# Nanobody mutations against a stress responsive A/B barrel domain protein

The target is a stress responsive A/B barrel domain protein from Actinomycetes.

Target sequence: MNESQFMHVVAFTLKPGVSREDPRAQAAATITSGHPAAIPEIATWYCGWDITHRPDSADFLLVSTFDTAADCETFQSHPEHQRGKEAWRQIATWMVADILPCGGEHS

Starting nanobody, numbered sequentially rather than by an antibody scheme: EVQLVESGGGVVQPGGSLRLSCAASGFISTNTVNYWYRQAAGIERELIAAITTGGTLKYVDSVKGRFTISRDNSENTMYLQMNSLRAEDTGLYYCATKLIEPGGLWGKYWGQGTLVTVSS

In silico complex, binder last:
Amino acid sequence: MNESQFMHVVAFTLKPGVSREDPRAQAAATITSGHPAAIPEIATWYCGWDITHRPDSADFLLVSTFDTAADCETFQSHPEHQRGKEAWRQIATWMVADILPCGGEHS
Amino acid sequence: EVQLVESGGGVVQPGGSLRLSCAASGFISTNTVNYWYRQAAGIERELIAAITTGGTLKYVDSVKGRFTISRDNSENTMYLQMNSLRAEDTGLYYCATKLIEPGGLWGKYWGQGTLVTVSS
Repeated sequence: MNESQFMHVVAFTLKPGVSREDPRAQAAATITSGHPAAIPEIATWYCGWDITHRPDSADFLLVSTFDTAADCETFQSHPEHQRGKEAWRQIATWMVADILPCGGEHS
Repeated sequence: EVQLVESGGGVVQPGGSLRLSCAASGFISTNTVNYWYRQAAGIERELIAAITTGGTLKYVDSVKGRFTISRDNSENTMYLQMNSLRAEDTGLYYCATKLIEPGGLWGKYWGQGTLVTVSS
């Protein structure tokens, strides 16, 4: 039936000198975790800190889905999303992937 | 886990009113986003109304001023008041809720739908 197929993934890497315990990093993560409550266009949302600390690990990962690409575009411009981006911009860089999952179905 | 059951659908004349209810059971969360969707024959399901955790409302233009979404957290129930109904409002109406589960995943749950027919 109506299942979310558009997946938006963001991997954040903290800038040099910023630890995960930095209050700014904790605040950014908290803001990001709150987006689903304020942004109706988000269907599913999962985020968290990396736990393995490998040399090639990101520091914080966001995995989200949207019913349509248009919903994701609305999310991109949402004021709460912009507030989260600004918080992260001060302390991190990030990579984004927007995909339609191979096979296309999750149930 | 979470189950949603819509009720209140039926047959009504143009200009009439209906009130849909959506009762939630199973895992209970106070931090939800609630939705009403509709699906007419041959058309993709469309979001028509939403209410966020903080109470912010969203409506599609075609229902603004005619439909009102609300919720009663003490009863785990949300409502759609539909006034000034038109033939093009005919369709299957679904509620949905998005909530955070233990472990931090936000997930979205759907009801099975209740039929609204607007005809003379």

All structures and changes in binding here come from computation, not measurement.

## Step 1: Y35F

Q: Will Y35F let the binder engage the target more strongly?

A: No, predicted binding is far weaker than for the starting design, our first baseline. In CDR1, Tyr35 rests against target Pro40 and hydrogen-bonds to its backbone. Phenylalanine lacks the hydroxyl, and the variant has no reliable bound structure, which suggests that this bond matters.

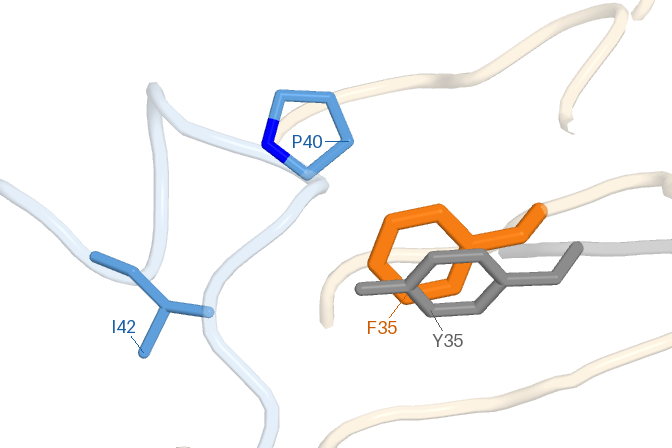
Y35F beside target Pro40 and Ile42, with the old side chain gray, the new one orange and target residues blue. Here and below, any dashes link polar atoms that lie close in one sampled model; the text counts only contacts that most of the models share.

## Step 2: G104K

Q: So if I introduce G104K, does binding go down?

A: Yes, it is predicted to drop sharply. Gly104 in CDR3 only grazes target Trp45 and Tyr46. With lysine, the binder's placement becomes uncertain; the loop may need glycine's flexibility or lack room for a long side chain.

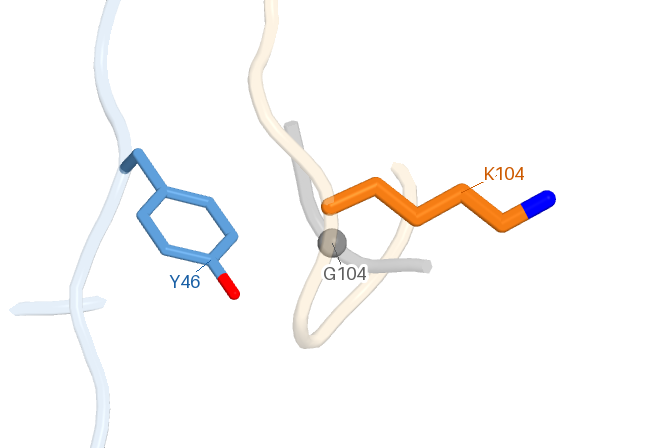
G104K beside target Tyr46.

## Step 3: A50M

Q: Is A50M something I'd regret ordering, binding-wise?

A: Probably; modelled binding gets much worse. Ala50 in CDR2 sits against target Pro40. The methionine variant finds no convincing fit, perhaps because it crowds a space suited to a methyl group.

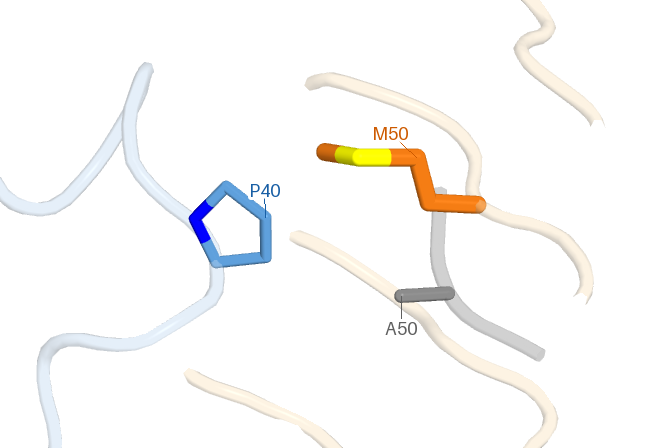
A50M beside target Pro40.

## Step 4: Y35W

Q: Should Y35W be avoided?

A: Yes, computed binding falls steeply. No dependable complex emerges. Tryptophan can donate a hydrogen bond, but its larger ring probably cannot reproduce tyrosine's combination of bonding and packing at target Pro40.

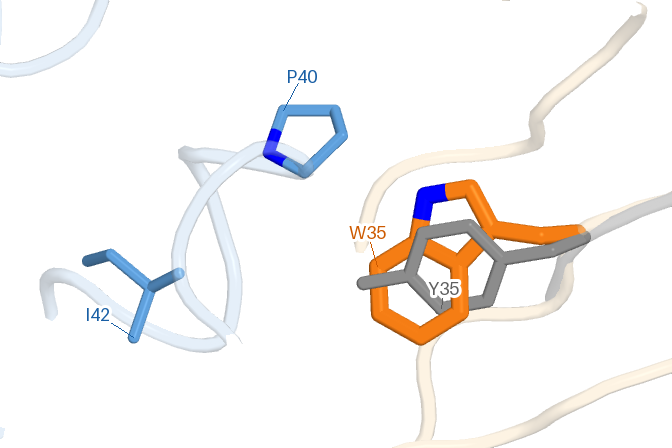
Y35W laid onto the baseline's pose, with target Pro40 and Ile42.

## Step 5: G107E

Q: Does the G107E variant retain, exceed or fall short of the baseline's binding?

A: It falls far short in the prediction. Gly107 in CDR3 brushes target strand residues Ala43 and Thr44. Glutamate leaves the binding geometry unresolved, possibly because its bulk and charge fit poorly so near the strand.

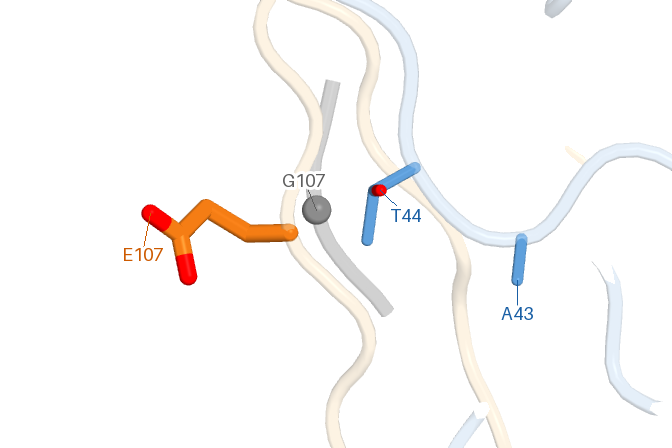
G107E laid onto the baseline's pose, with target Ala43 and Thr44.

## Step 6: K108R

Q: Will K108R give the binder a stronger hold on the target?

A: Yes, a far stronger one is predicted. Lys108 in CDR3 packs against target Ala43 and forms a salt bridge with Asp67. Arginine keeps both contacts and adds a hydrogen bond to target Ser4. Its broad guanidinium group can serve several partners at once, which plausibly explains the gain. K108R joins the baseline.

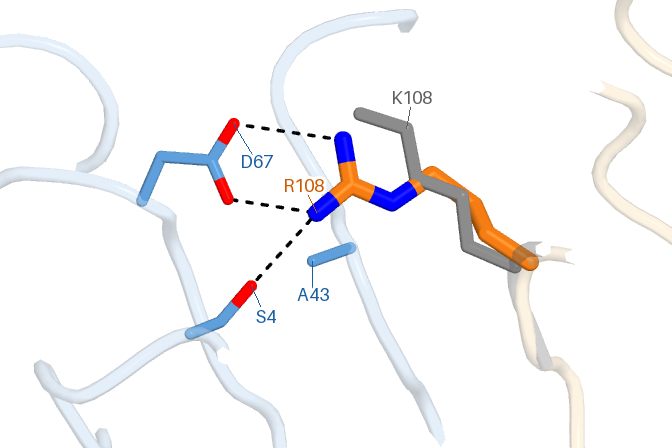
K108R with target Ser4, Ala43 and Asp67.

## Step 7: W106F

Q: If I now introduce W106F, does binding go down?

A: Yes, predicted binding drops heavily. Trp106 in CDR3 lies against target Pro36, Ala37 and Trp45, and shares a backbone hydrogen bond with Trp45. Phenylalanine merely skims target Thr44.

Elsewhere, binder Leu105 takes over the backbone bond and Ile100 meets target Pro36 and Ala37, while binder Thr53 and Arg108 lose their packing against Ala37 and Ala43, respectively. This rearrangement apparently cannot replace the indole ring.

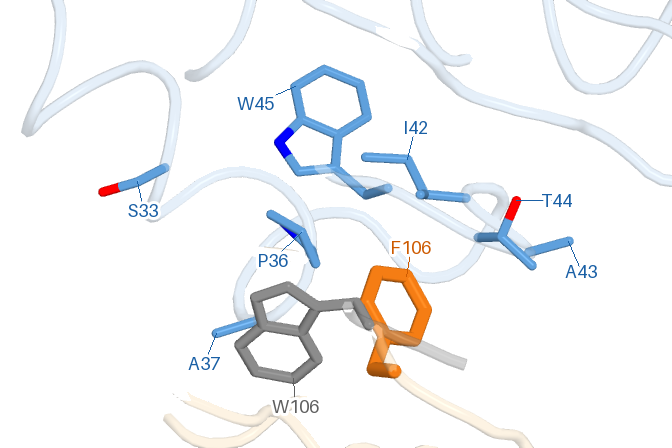
W106F with target residues including Pro36, Ala37, Thr44 and Trp45.

## Step 8: K98F

Q: Would I regret ordering K98F?

A: Probably; binding is expected to be far worse. Lys98 in CDR3 touches target Pro36 and hydrogen-bonds to the backbones of Pro36, Ile39 and Ile42, where a helix gives way to a loop. Phenylalanine's ring cannot donate such bonds, a likely reason the variant has no settled position.

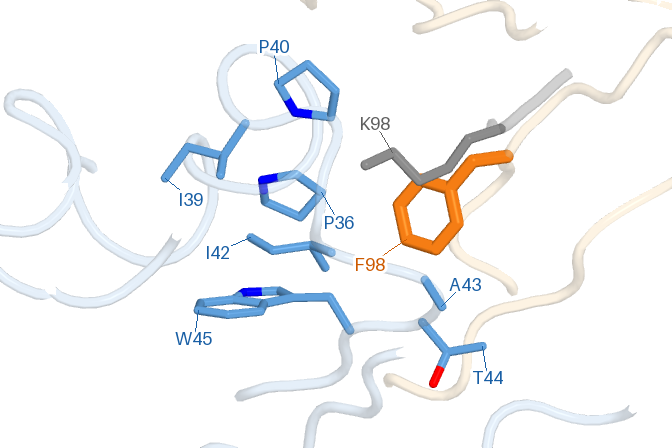
K98F laid onto the baseline's pose, near target Pro36, Ile39 and Ile42.

## Step 9: K98W

Q: Is K98W a mutation to avoid?

A: Yes, modelled binding is much poorer. The complex again becomes uncertain. Tryptophan's single, rigidly held donor seems a poor substitute for lysine's ammonium group among the target's backbone carbonyls.

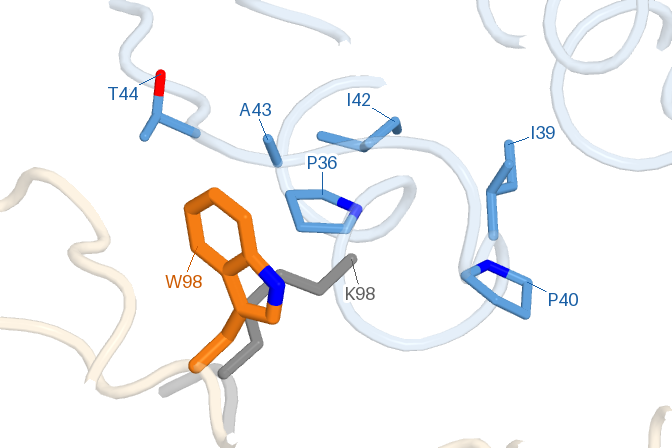
K98W laid onto the baseline's pose, near target Pro36, Ile39 and Ile42.

## Step 10: V33L

Q: Does V33L match, beat or trail the baseline's binding?

A: It is predicted to trail by a wide margin. Valine at this CDR1 position contacts Ala37 on the target helix, whereas leucine yields no trustworthy arrangement. Both are hydrophobic, so size or branching is the likelier problem.

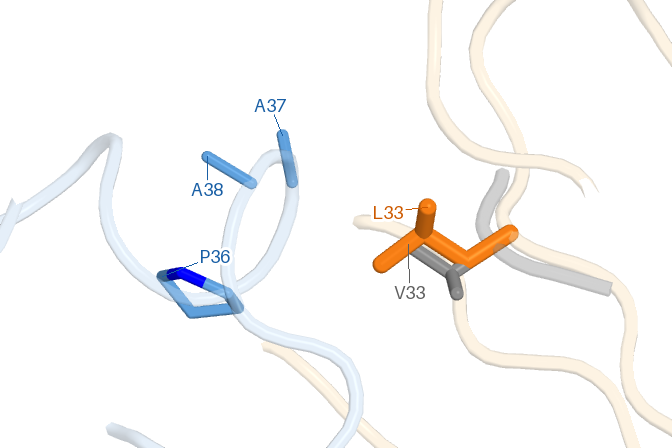
V33L with target Pro36, Ala37 and Ala38.

## Step 11: W106S

Q: Will W106S let the binder engage the target more strongly?

A: No, less strongly, according to the prediction. Serine keeps the contact with target Pro36 and the backbone bond to Trp45, but loses tryptophan's packing against Ala37 and Trp45. Binder Ile100 reaches Ala37, apparently without making up for the lost surface.

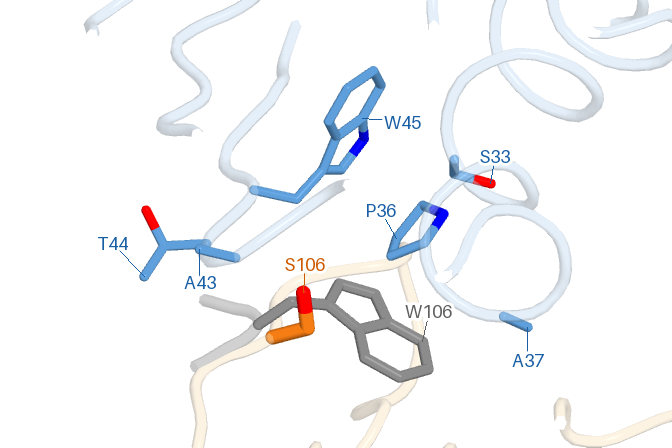
W106S with target residues including Pro36, Ala37 and Trp45.

## Step 12: K98V

Q: So if I make K98V, does binding go down?

A: Yes, the computed loss is large. Valine is short and nonpolar, and the variant cannot be placed with confidence. Since small and large replacements both fare badly, the missing hydrogen bonds to the target backbone are a better explanation than crowding alone.

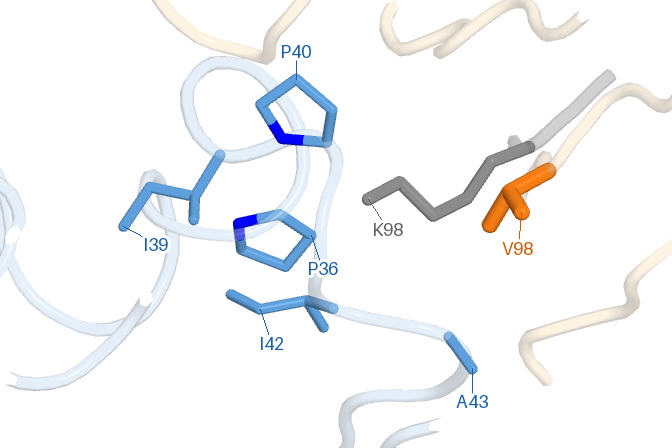
K98V laid onto the baseline's pose, near target Pro36, Ile39 and Ile42.

## Step 13: I28T

Q: Is I28T something I'd regret ordering?

A: No, it improves predicted binding. Neither isoleucine nor the smaller, more polar threonine makes a lasting target contact from this CDR1 position, so contacts do not explain the gain. The baseline now carries I28T and K108R.

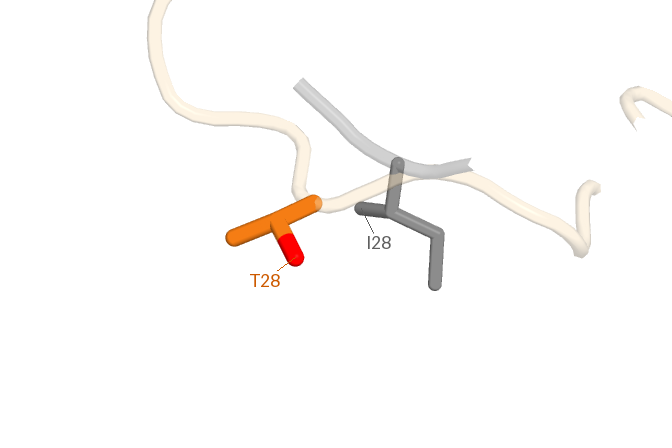
I28T, with no target residue close enough to draw.

## Step 14: E101N

Q: Should E101N be avoided?

A: No, it boosts modelled binding. Neither residue consistently touches the target from this CDR3 position. Removing a negative charge might help against a site that includes target Glu41 and Asp67, but no contact confirms this. E101N is added to the baseline.

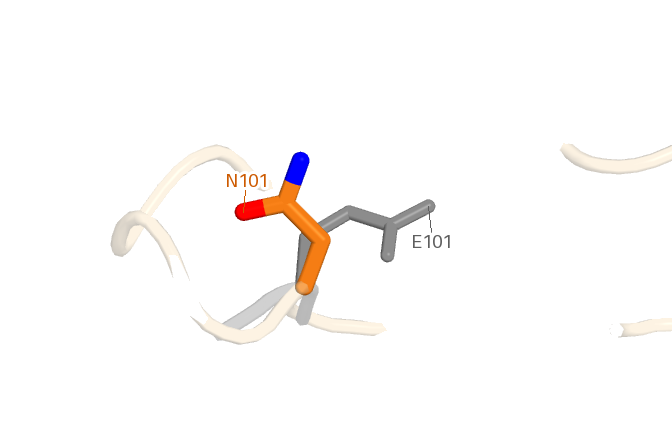
E101N, with no target residue near enough to show.

## Step 15: W106V

Q: Does the W106V variant retain, exceed or fall short of the baseline's binding?

A: Its computed binding falls far short. Like serine, valine keeps the target Pro36 contact and the Trp45 backbone bond but gives up packing against Ala37 and Trp45. Binder Ile100 picks up contacts with Pro36 and Ala37. All three replacements point to a need for tryptophan's broad ring, although the contacts do not explain serine's milder loss.

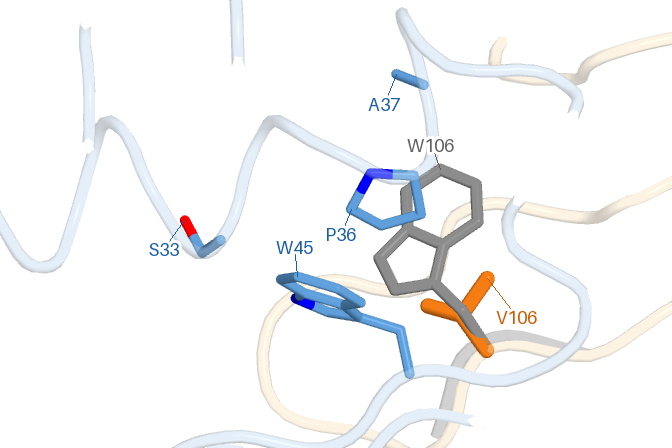
W106V with target Ser33, Pro36, Ala37 and Trp45.

## Step 16: Y35W

Q: On the current baseline, will Y35W strengthen binding?

A: No, it is again predicted to weaken it greatly. This time tryptophan hydrogen-bonds to the backbone of target Pro40, but lacks tyrosine's packing there. Binder Val33 gains contact with Pro40, and binder Tyr37 bonds to target Asp67. In CDR2, however, Thr52 loses target Ala38, and Thr53 loses its backbone bond to target Ala37. Accommodating the larger ring seems to disturb CDR2's fit on the helix.

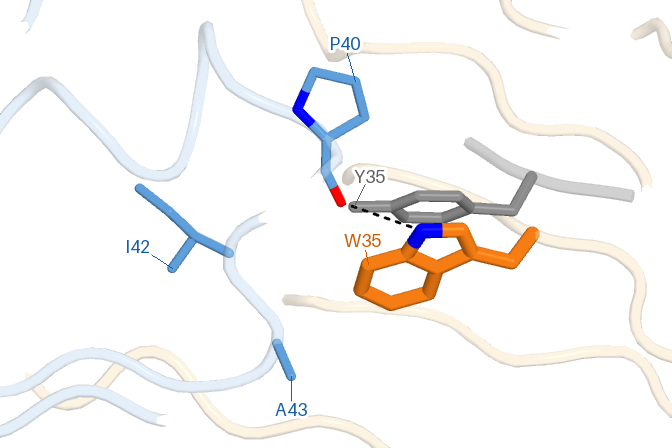
Y35W with target Pro40, Ile42 and Ala43.

## Step 17: K98F

Q: If I introduce K98F into this baseline, does binding go down?

A: Yes, the expected drop is again severe. Lysine's bonds to target Pro36, Ile39 and Ile42 are unavailable to phenylalanine, and no clear binding mode remains. The baseline is unchanged.

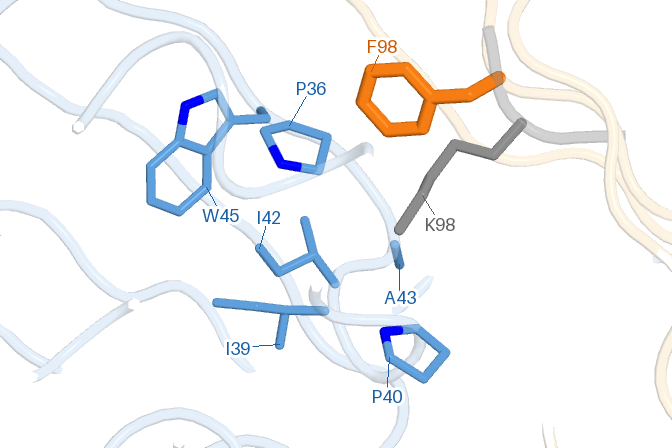
K98F laid onto the baseline's pose, near target Pro36, Ile39 and Ile42.

## The design with I28T, E101N and K108R

The best design carries these three mutations and is predicted to bind far better than the start, with a confidently modelled interface.

Final sequence: EVQLVESGGGVVQPGGSLRLSCAASGFTSTNTVNYWYRQAAGIERELIAAITTGGTLKYVDSVKGRFTISRDNSENTMYLQMNSLRAEDTGLYYCATKLINPGGLWGRYWGQGTLVTVSS

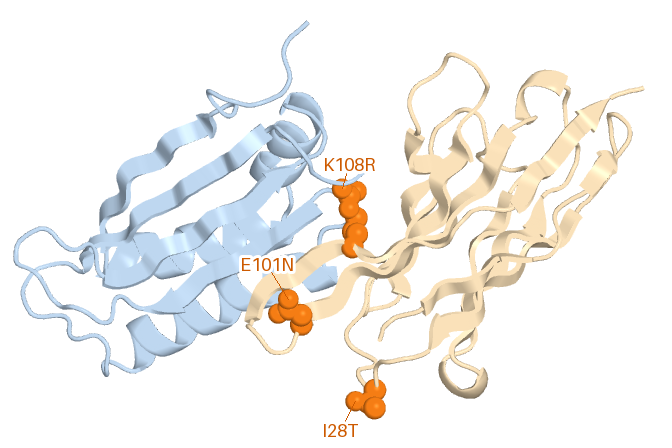
The whole final complex, with the target pale blue, the binder pale orange and the side chains changed by I28T, E101N and K108R as orange spheres.

## What this target wants from a binder

The predictions favor well-placed hydrogen-bond donors facing the target backbone from Pro36 to Ile42: lysine at binder position 98 and tyrosine at 35. They favor tryptophan at 106 to span the target's helix and Trp45, and arginine at 108 to reach both Asp67 and Ser4. CDR2 supports these through Thr52 and Thr53 on the helix and a salt bridge from Lys58 to target Glu41, though these three positions are untested. Outside the direct contacts, binder Thr28 and Asn101 are preferred for less certain reasons.

The predictions argue for keeping binder Val33, Ala50, Gly104 and Gly107 small, as the one larger residue tried at each is very costly. They also argue against nonpolar replacements for Lys98, smaller ones for Trp106, and exchanging Tyr35 for phenylalanine or tryptophan.